# Side-chain replacements in an antibody Fv against an Allobaculum protein

Our target is an HTH domain-containing protein from Allobaculum.

Target sequence: MNRNRFSEEQMTALAANPYTKAVFPTTIKFTDEFKAEFLRLYNQGCFPREIFVKLGYDPKIIGESRMSNTAYLISQSRKRHVIKEMKWPDWKAKSGHCAKSSIR

Starting Fv, with each chain numbered sequentially: VH: EVQLVESGGGLVQPGGSLRLSCAASGFPVYNVNIHWVRQAPGKGLEWVASIYRGGSGTSYADSVKGRFTISADTSKNTAYLQMNSLRAEDTAVYYCAREVSYYPDDYTLIRMLLYWGQGTLVTVSS VL: DIQMTQSPSSLSASVGDRVTITCRASQSIYSTLAWYQQKPGKAPKLLIYSASILQSGVPSRFSGSRSGTDFTLTISSLQPEDFATYYCQQGYGDTPITFGQGTKVEIK

Predicted complex (target, then binder):
């Protein structure tokens, strides 16, 4: 079975990002703040890769497969979250801007 | 850029109180573990207190239990160390530090204090 | 609590010497150990984490190793800027973080 594994140096870099909740050799878990800000930027028309970059992640470290899967899961969680909103903790979202509409 | 800035140190008489602040920037203080570590003049590093991410708890060294309280204010993105009933042996530089952690495998958690403030001096003397 | 016994408490060495500092944990902590360098008037700086991995920007003359509950920091060729105090720190699981008592390295 082939997996994209993070090196320990990559895991340390990912763990230093305040949007990272936990990082394992094959998995990264994001904070609720990340998911909320991701969805906000996504709804403004930003592409998933651009959102990862804006939130401080290197696409070469995360990888296209993880970026795509993360975007899909956050999209589906948004639909379920709206339906089940009482179960999600309320997080303070970090301000961000879509590259198409953001000031530099 | 991740920054921690301590403040609130000073000279205080035994039995007095001080509140130290650790102003954080570049990350939400609620999402990380924050630690206070002190260093008495000419001595080593001593862990004092921790506040765990997500409001999941606090812990204290035995030497400060019942006298010190760690807290955080998410609206100000600042952690605090309330120090009561101060003693001469509490004289130290107090650092705040942000933990970074990851799992190199399914069973092990690596925890390190990657970011430190500059420290604030507390002097307790008669 | 997990206690870290660090030795020696101080040492004097010449530029170019190989320097070895050890920490022993009071119980197994696997590889959950970090090493810090502290210069006078400064906050500690992370050197090594996970027992043996160099933090970004740390010179390759620094190395760490583990044998059971014994951990070693080695400076392969001591430089004048390595005059400092070194601390080990355990972070096993969710236990309280604890430090060794420190090792002062004096250049002679």
């Amino acid at each position: 079975m082939n997996r994209n594994r993070f090196s320990e140096e990559q895991m340390t870099a990912l763990a230093a990002n305040p949007y990272t909740k936990a990082v394992f050799p094959t998995t990264i878990k994001f904070t609720d703040e990340f998911k909320a800000e991701f969805l906000r930027l996504y709804n403004q028309g930003c592409f998933p890769r651009e959102i990862f970059v804006k939130l401080g992640y290197d696409p070469k470290i995360i990888g296209e497969s993880r970026m795509s899967n993360t975007a899909y899961l956050i999209s589906q969680s948004r639909k379920r979250h709206v339906i089940k909103e009482m179960k999600w903790p309320d997080w303070k979202a970090k301000s961000g801007h879509c590259a198409k509409s953001s000031i530099r | 850029e991740v920054q921690l800035v301590e403040s609130g140190g000073g000279l205080v008489q035994p039995g007095g109180s001080l509140r130290l602040s650790c102003a954080a920037s570049g990350f939400p203080v609620y999402n990380v573990n924050i630690h206070w570590v002190r260093q008495a003049p000419g001595k080593g590093l001593e862990w004092v207190a921790s506040i765990y991410r997500g409001g999941s708890g606090t812990s204290y060294a035995d030497s400060v239990k019942g006298r010190f309280t760690i807290s955080a204010d998410t609206s100000k993105n600042t952690a605090y160390l309330q120090m009561n009933s101060l003693r001469a042996e509490d004289t130290a530089v107090y650092y705040c530090a942000r933990e970074v952690s990851y799992y190199p495998d399914d069973y092990t958690l690596i925890r390190m204090l990657l970011y430190w403030g500059q420290g604030t001096l507390v002097t307790v003397s008669s | 609590d997990i206690q870290m016994t660090q030795s020696p408490s101080s040492l004097s060495a010449s530029v170019g010497d190989r320097v070895t500092i050890t920490c022993r944990a009071s119980q197994s902590i696997y590889s959950t150990l970090a090493w810090y360098q502290q210069k006078p008037g400064k906050a500690p700086k992370l050197l090594i984490y996970s027992a043996s991995i160099l933090q970004s920007g740390v010179p390759s003359r620094f190395s760490g190793s583990r044998s059971g509950t014994d951990f070693t920091l080695t400076i392969s060729s001591l430089q004048p800027e390595d005059f400092a105090t070194y601390y080990c720190q355990q972070g096993y699981g969710d236990t309280p973080i604890t430090f060794g008592q420190g090792t002062k390295v004096e250049i002679k």

Every structure and effect we discuss comes from computational prediction, and none has been measured.

## Round 1: H:F27N and L:Y49R

We begin with two replacements, one in the heavy chain (H:) and one in the light (L:); residues without a prefix are the target's. H:Phe27, in CDR-H1, rests on Pro18, while L:Tyr49, in the framework, packs against Thr12 and hydrogen-bonds to it.

Scoring the pair suggests much poorer binding, so the starting Fv remains the parent, our best design so far. The variant has no reliable pose. Losing aromatic surface at either site could be responsible.

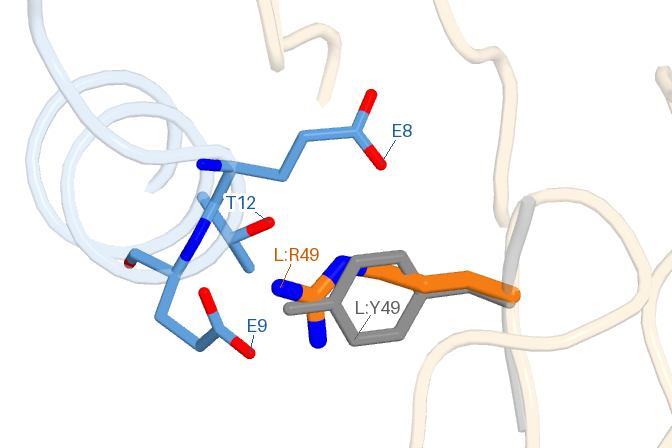
L:Y49R is overlaid on the parent's pose near Glu8, Glu9 and Thr12, with the old side chain gray, the new one orange and target residues blue. Throughout, dashed lines are the polar contacts of just the one model drawn; the discussion ignores those that don't recur across predictions.

## Round 2: H:N33P

H:Asn33, in CDR-H1, makes no lasting contact with the target.

Computed for H:N33P: far weaker binding, and we keep the parent. No dependable pose emerges. Proline restricts the backbone and removes an amide hydrogen, so it may distort the loop.

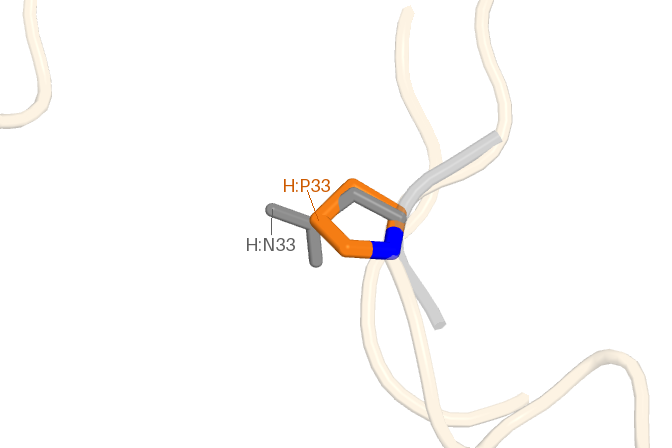
H:N33P is overlaid on the parent's pose, with no target residue close enough to draw.

## Round 3: H:F27Y and H:Y30W

We stay in CDR-H1, where H:Phe27 lies against Pro18 and H:Tyr30 has no steady partner.

This pair is predicted to yield a tighter binder, and it becomes the parent. H:Tyr27 keeps the Pro18 contact, H:Trp30 grazes Glu33, and H:Asn31 loses its hydrogen bond to Glu33. The larger aromatics may cover the surface better, but we cannot credit either alone.

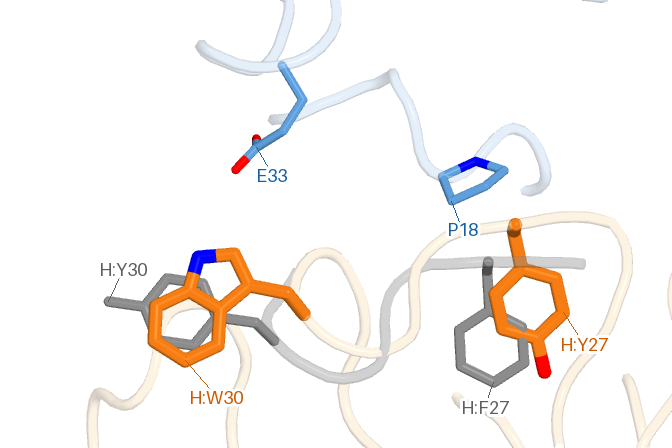
H:F27Y and H:Y30W are shown with Pro18 and Glu33.

## Round 4: H:Y103L

Now we move to CDR-H3. H:Tyr103 packs against Ala22 and Phe24 on a target strand and forms a backbone-to-backbone hydrogen bond with Val23.

Scoring H:Y103L suggests much poorer binding, so we discard it. The variant cannot be placed with confidence. Leucine could offer the same backbone bond, which points to the ring: its flat face probably helps seat the loop against Phe24.

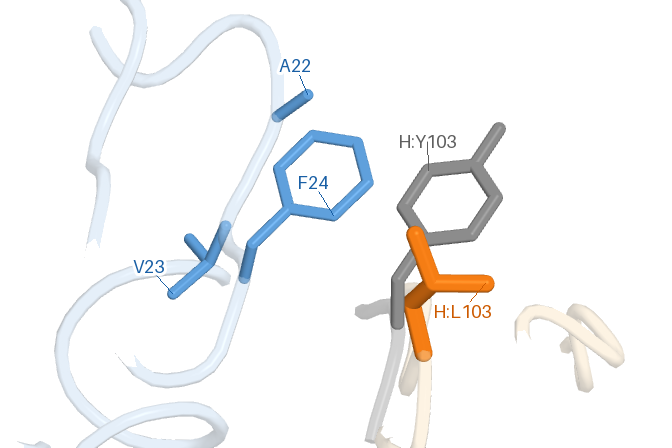
H:Y103L is overlaid on the parent's pose beside Ala22, Val23 and Phe24.

## Round 5: H:P104V

Next door, H:Pro104 packs against Glu8, in a target helix.

Computed for H:P104V: tighter binding, and we carry it forward. Valine touches the same Glu8, so the contacts don't explain the gain. Perhaps a less constrained backbone lets CDR-H3 settle better.

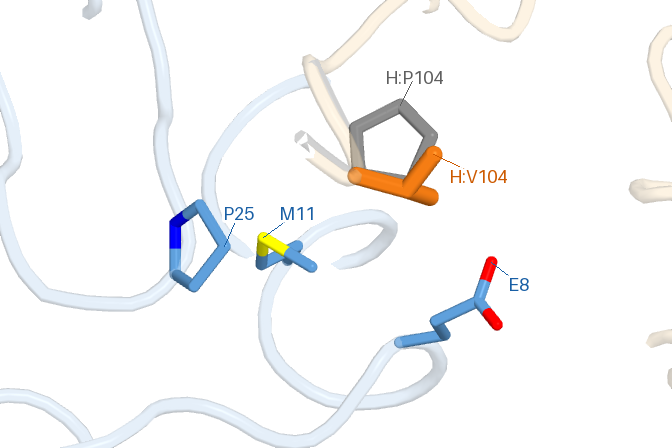
H:P104V is shown with Glu8, Met11 and Pro25.

## Round 6: H:G55F

H:Gly55 sits in CDR-H2, without a steady target contact.

H:G55F, applied to this binder, is expected to yield an equivalent of the parent, which stays. The new ring finds no stable partner. Elsewhere H:Trp30 gains a hydrogen bond to Glu33 and packs on Met86, without evident benefit.

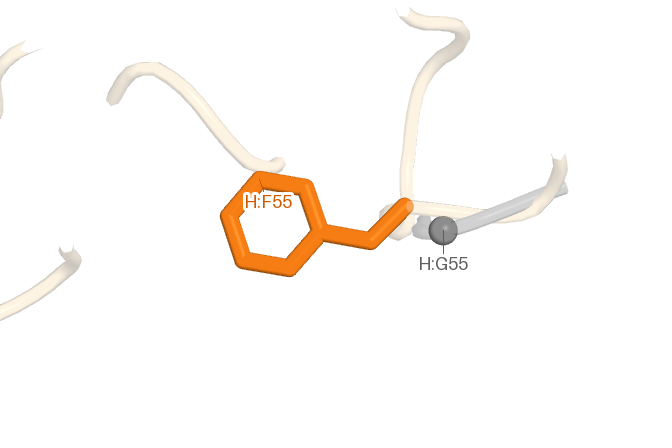
H:G55F is shown with the parent overlaid on the new pose and no target residue in range.

## Round 7: H:Y27A and H:I110V

Here two side chains shrink: H:Tyr27, which rests on Pro18, and H:Ile110 in CDR-H3, which only brushes Glu8.

Scoring the pair suggests essentially unchanged binding, and the parent stands. H:Ala27 still meets Pro18, and H:Val110 still brushes Glu8. In this background, then, a ring at H:27 appears dispensable.

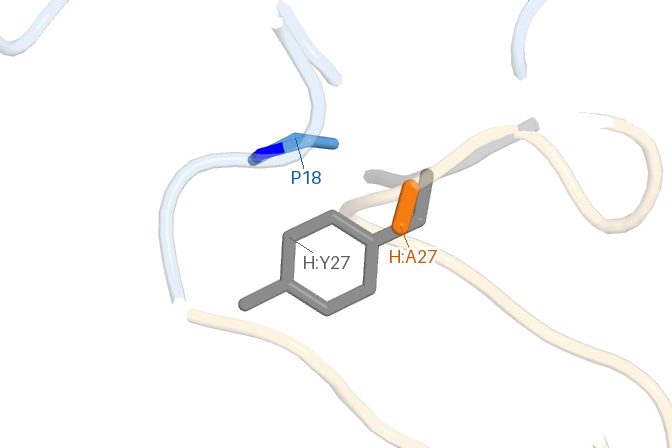
H:Y27A is shown beside Pro18, with the parent overlaid on the new pose.

## Round 8: H:Y27D

We return to H:Tyr27 and its contact with Pro18, this time with aspartate.

Computed for H:Y27D: far weaker binding, so tyrosine stays. Aspartate still reaches Pro18, but the pose shifts, and H:Val104 loses Glu8 while L:Ile53 loses Glu9. Since alanine is tolerated, size is an unlikely cause. More probably, a negative charge is costly against the nonpolar proline.

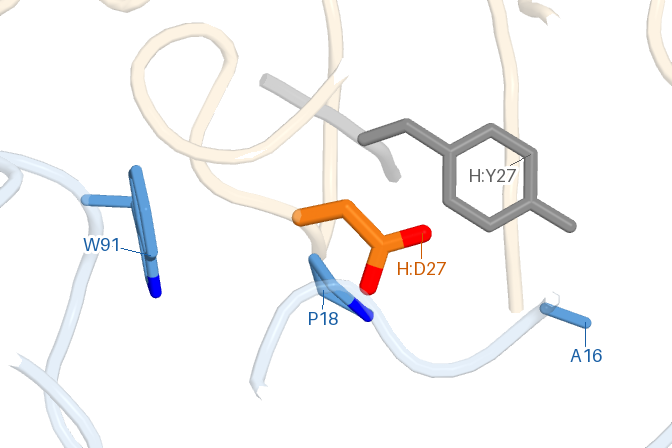
H:Y27D is shown with Ala16, Pro18 and Trp91.

## Round 9: H:Y103K

H:Tyr103 pairs its backbone with Val23 and lays its ring against Phe24.

H:Y103K is predicted to yield a much looser binder, and we set it aside. No reliable pose is found. Lysine and leucine differ sharply in polarity yet fare alike, which suggests that what both lack, tyrosine's aromatic side chain, matters here.

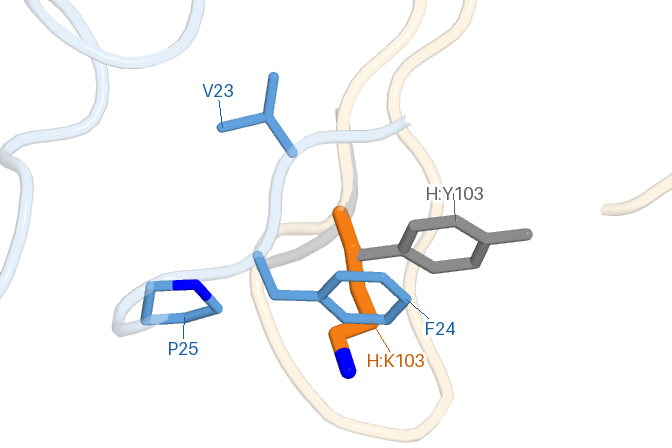
H:Y103K is overlaid on the parent's pose beside Val23, Phe24 and Pro25.

## Round 10: H:Y102H and H:L114P

Both replacements fall in CDR-H3. H:Tyr102 hydrogen-bonds to Glu8 and packs along Glu8, Met11 and Thr12, while H:Leu114 just reaches Ala16.

Scoring the pair suggests much poorer binding, leaving the parent in place. The pose becomes uncertain. Histidine may cover the helix less well, or proline may deform the base of the loop; we cannot separate the two.

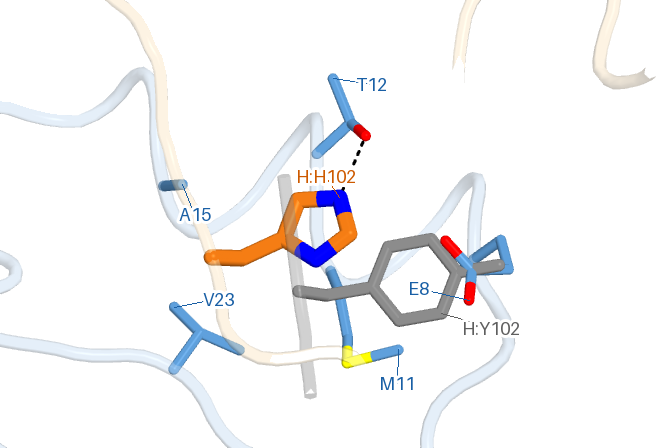
H:Y102H is shown with Glu8, Met11, Thr12, Ala15 and Val23.

## Round 11: H:V32L

Back in CDR-H1, H:Val32 has no consistent contact with the target.

Computed for H:V32L: tighter binding, giving us a new parent. Leucine just reaches Pro18. Meanwhile H:Arg98 gains a hydrogen bond to the Ala15 backbone, and H:Arg53 loses one to the Lys21 backbone. The longer side chain may fill space beside Pro18, though so light a touch is only a partial explanation.

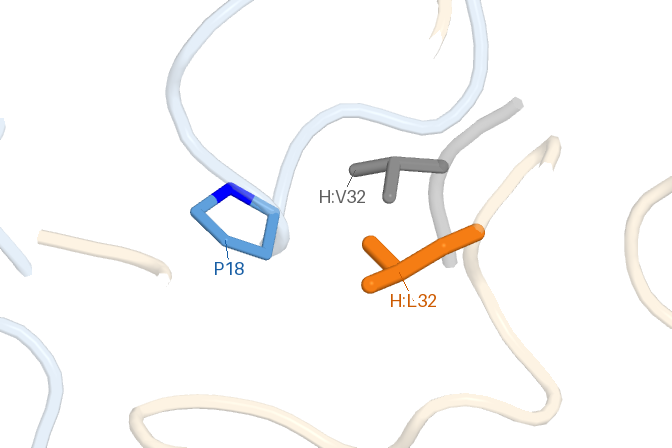
H:V32L is shown beside Pro18.

## Round 12: H:Y27F and H:V104P

These replacements restore two starting residues. At present H:Tyr27 packs on Pro18, and H:Val104 on Glu8.

The pair is predicted to yield a much looser binder, so we keep tyrosine and valine. Phenylalanine and proline touch those same partners, so the contacts don't account for the loss. Round 5 makes proline a suspect, but the missing hydroxyl may contribute too.

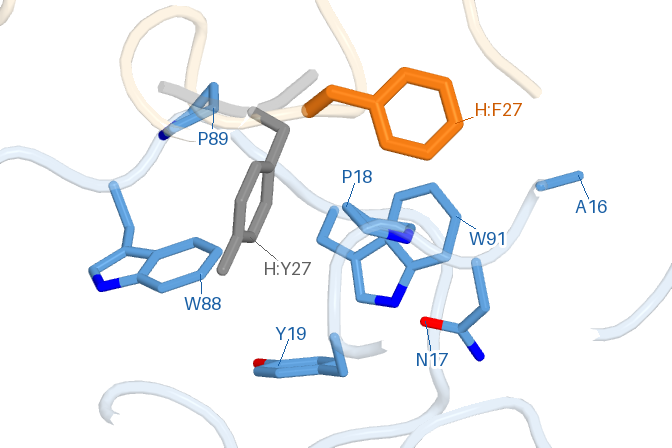
H:Y27F is shown with nearby target residues, including Pro18, Tyr19 and Trp91.

## Round 13: H:G26I and H:N31L

In CDR-H1, H:Gly26 lightly touches Pro89 and Trp91, and H:Asn31, in this parent, again hydrogen-bonds to Glu33.

Scoring the pair suggests better binding, and we adopt both. H:Leu31 gives up the hydrogen bond and packs among Pro18, Glu33, Met86 and Trp88. H:Ile26 skims Trp88, Pro89, Trp91 and Lys92. H:Arg53 gains a bond to the Pro18 backbone, while H:Arg98 loses its bond to Ala15. Covering this largely hydrophobic patch plausibly outweighs the lost polar contacts, although neither replacement is tested alone.

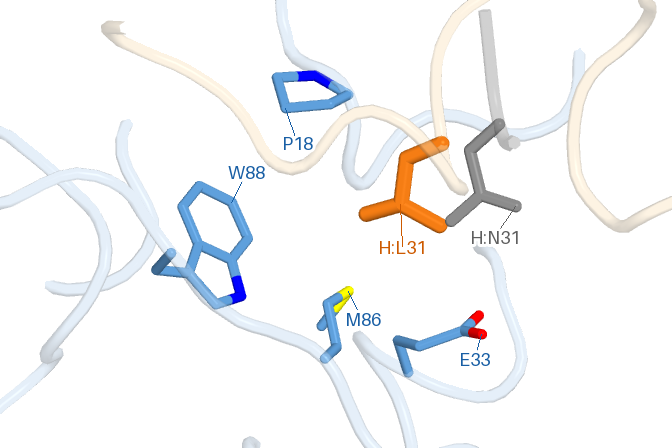
H:N31L is shown with Pro18, Glu33, Met86 and Trp88.

## Round 14: H:V29F and L:Y30S

Neither H:Val29, in CDR-H1, nor L:Tyr30, in CDR-L1, has a steady target contact.

Computed for the pair: essentially unaltered binding, so the parent stays. Neither new residue engages the target, which probably explains the tolerance. H:Leu31 adds a contact with Tyr19, to no clear advantage.

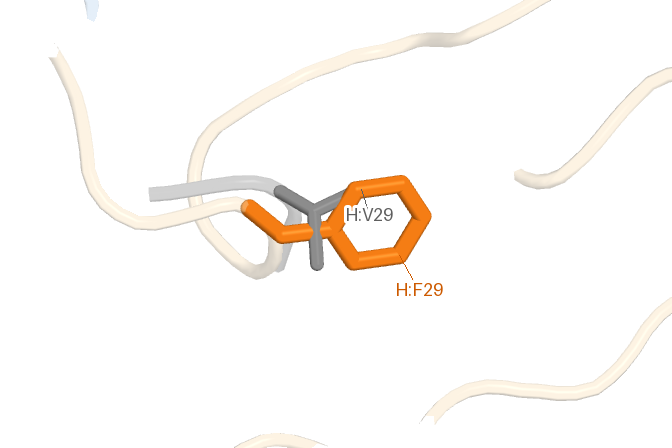
H:V29F is shown, with no target residue near enough to draw.

## Round 15: L:T32S

L:Thr32, also in CDR-L1, has no regular partner on the target.

L:T32S is expected to yield a binder equivalent to the parent, and we keep threonine. Serine makes no lasting contact either, so the lost methyl group probably has little role in the interface.

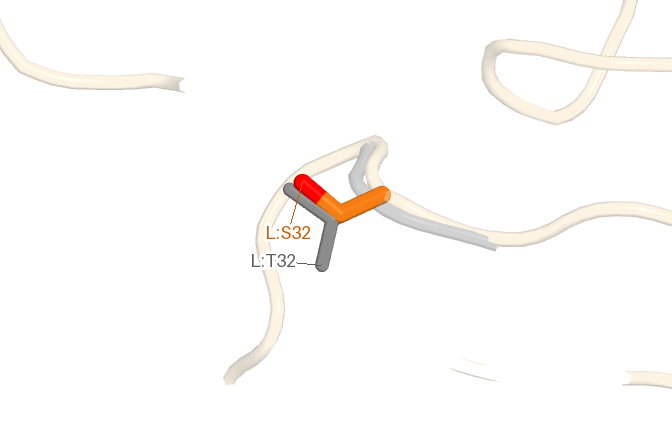
L:T32S is shown without any nearby target residue.

## Round 16: H:Y107D

H:Tyr107 belongs to CDR-H3 but has no steady contact with the target.

Scoring H:Y107D suggests unchanged binding, and the parent holds. Aspartate also stays clear. Compare round 8: the same replacement is tolerated here, presumably because the charge is not pressed against the target.

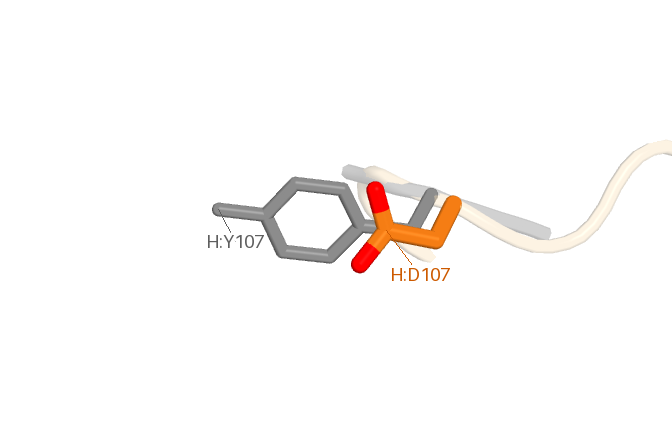
H:Y107D is shown, with no target residue in range.

## Round 17: H:R98K

At the base of CDR-H3, H:Arg98 packs on Ala16 and hydrogen-bonds to its backbone.

Computed for H:R98K: weaker binding, so arginine stays. Lysine loses that bond and only grazes Ala15, Ala16 and Pro18. New contacts from H:Tyr27 and H:Leu31 to Tyr19 don't compensate. The charge is conserved, so the reach and hydrogen-bonding geometry of the guanidinium group probably matter.

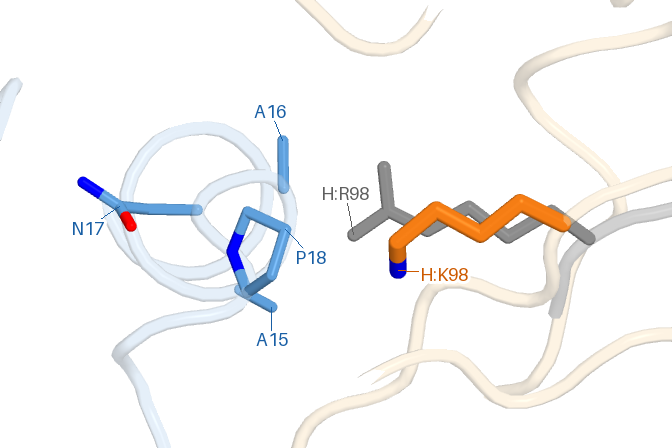
H:R98K is shown with Ala15, Ala16, Asn17 and Pro18.

## Round 18: H:G55F and H:Y107D

Here we combine two replacements seen separately. In the parent, neither H:Gly55 nor H:Tyr107 steadily touches the target.

Together they are predicted to yield an equivalent binder, and we adopt neither. H:Phe55 now packs on Trp88, while H:Asp107 remains unengaged. H:Trp30 gains a hydrogen bond to Glu33, and H:Leu31 reaches Tyr19 and Thr31. Extra contacts, we see, need not improve a prediction.

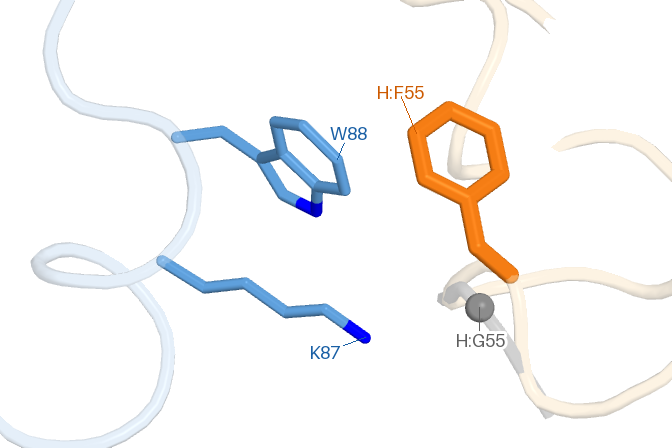
H:G55F is shown with Lys87 and Trp88, with the parent overlaid on the new pose.

## What this target wants from a binder

Our best design comes from round 13 and carries H:G26I, H:F27Y, H:Y30W, H:N31L, H:V32L and H:P104V. It is predicted to bind far better than the starting Fv, with a confidently modelled interface.

Final sequence: VH: EVQLVESGGGLVQPGGSLRLSCAASIYPVWLLNIHWVRQAPGKGLEWVASIYRGGSGTSYADSVKGRFTISADTSKNTAYLQMNSLRAEDTAVYYCAREVSYYVDDYTLIRMLLYWGQGTLVTVSS VL: DIQMTQSPSSLSASVGDRVTITCRASQSIYSTLAWYQQKPGKAPKLLIYSASILQSGVPSRFSGSRSGTDFTLTISSLQPEDFATYYCQQGYGDTPITFGQGTKVEIK

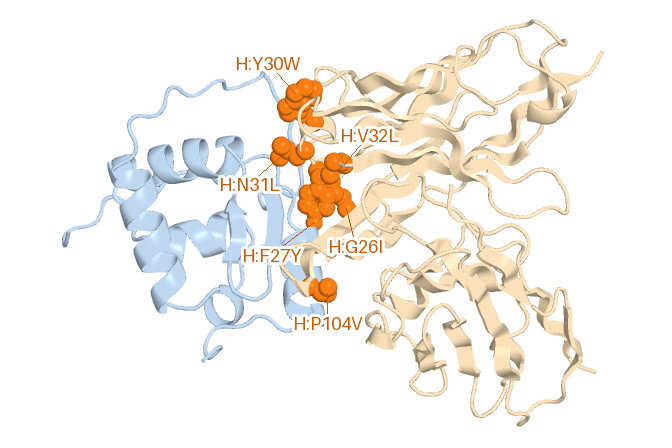
The final complex shows the target in pale blue, the binder in pale orange and side chains that differ from the start as orange spheres.

The predictions favor a CDR-H3 that spans the target's helix and strand. That means tyrosine at H:103 against Phe24, with its backbone paired to Val23, valine rather than proline at H:104, and arginine at H:98 to reach the Ala16 backbone. H:Tyr102 lies along Glu8, Met11 and Thr12, and H:Val100 covers Ala15 and Ala16. From the light chain, L:Tyr49 and L:Ser50 hydrogen-bond to Thr12 and Glu8 respectively, and L:Ile53 packs on Glu8 and Glu9. The tyrosines at H:102 and L:49 look worth keeping, though each is replaced only as part of a pair.

They also favor a largely hydrophobic CDR-H1 over Pro18, Met86, Trp88 and Trp91. H:Tyr27, H:Pro28 and H:Leu31 cover this patch, with H:Ile26 and H:Leu32 at its margins and H:Trp30 against Lys84. Nearby, H:Arg53 bonds to the backbone of Pro18 and Thr20.

The predictions argue against aspartate at H:27, proline at H:33, lysine at H:98, and leucine or lysine at H:103. The replacements tried at H:29, H:55, H:107, H:110, L:30 and L:32 make little computed difference.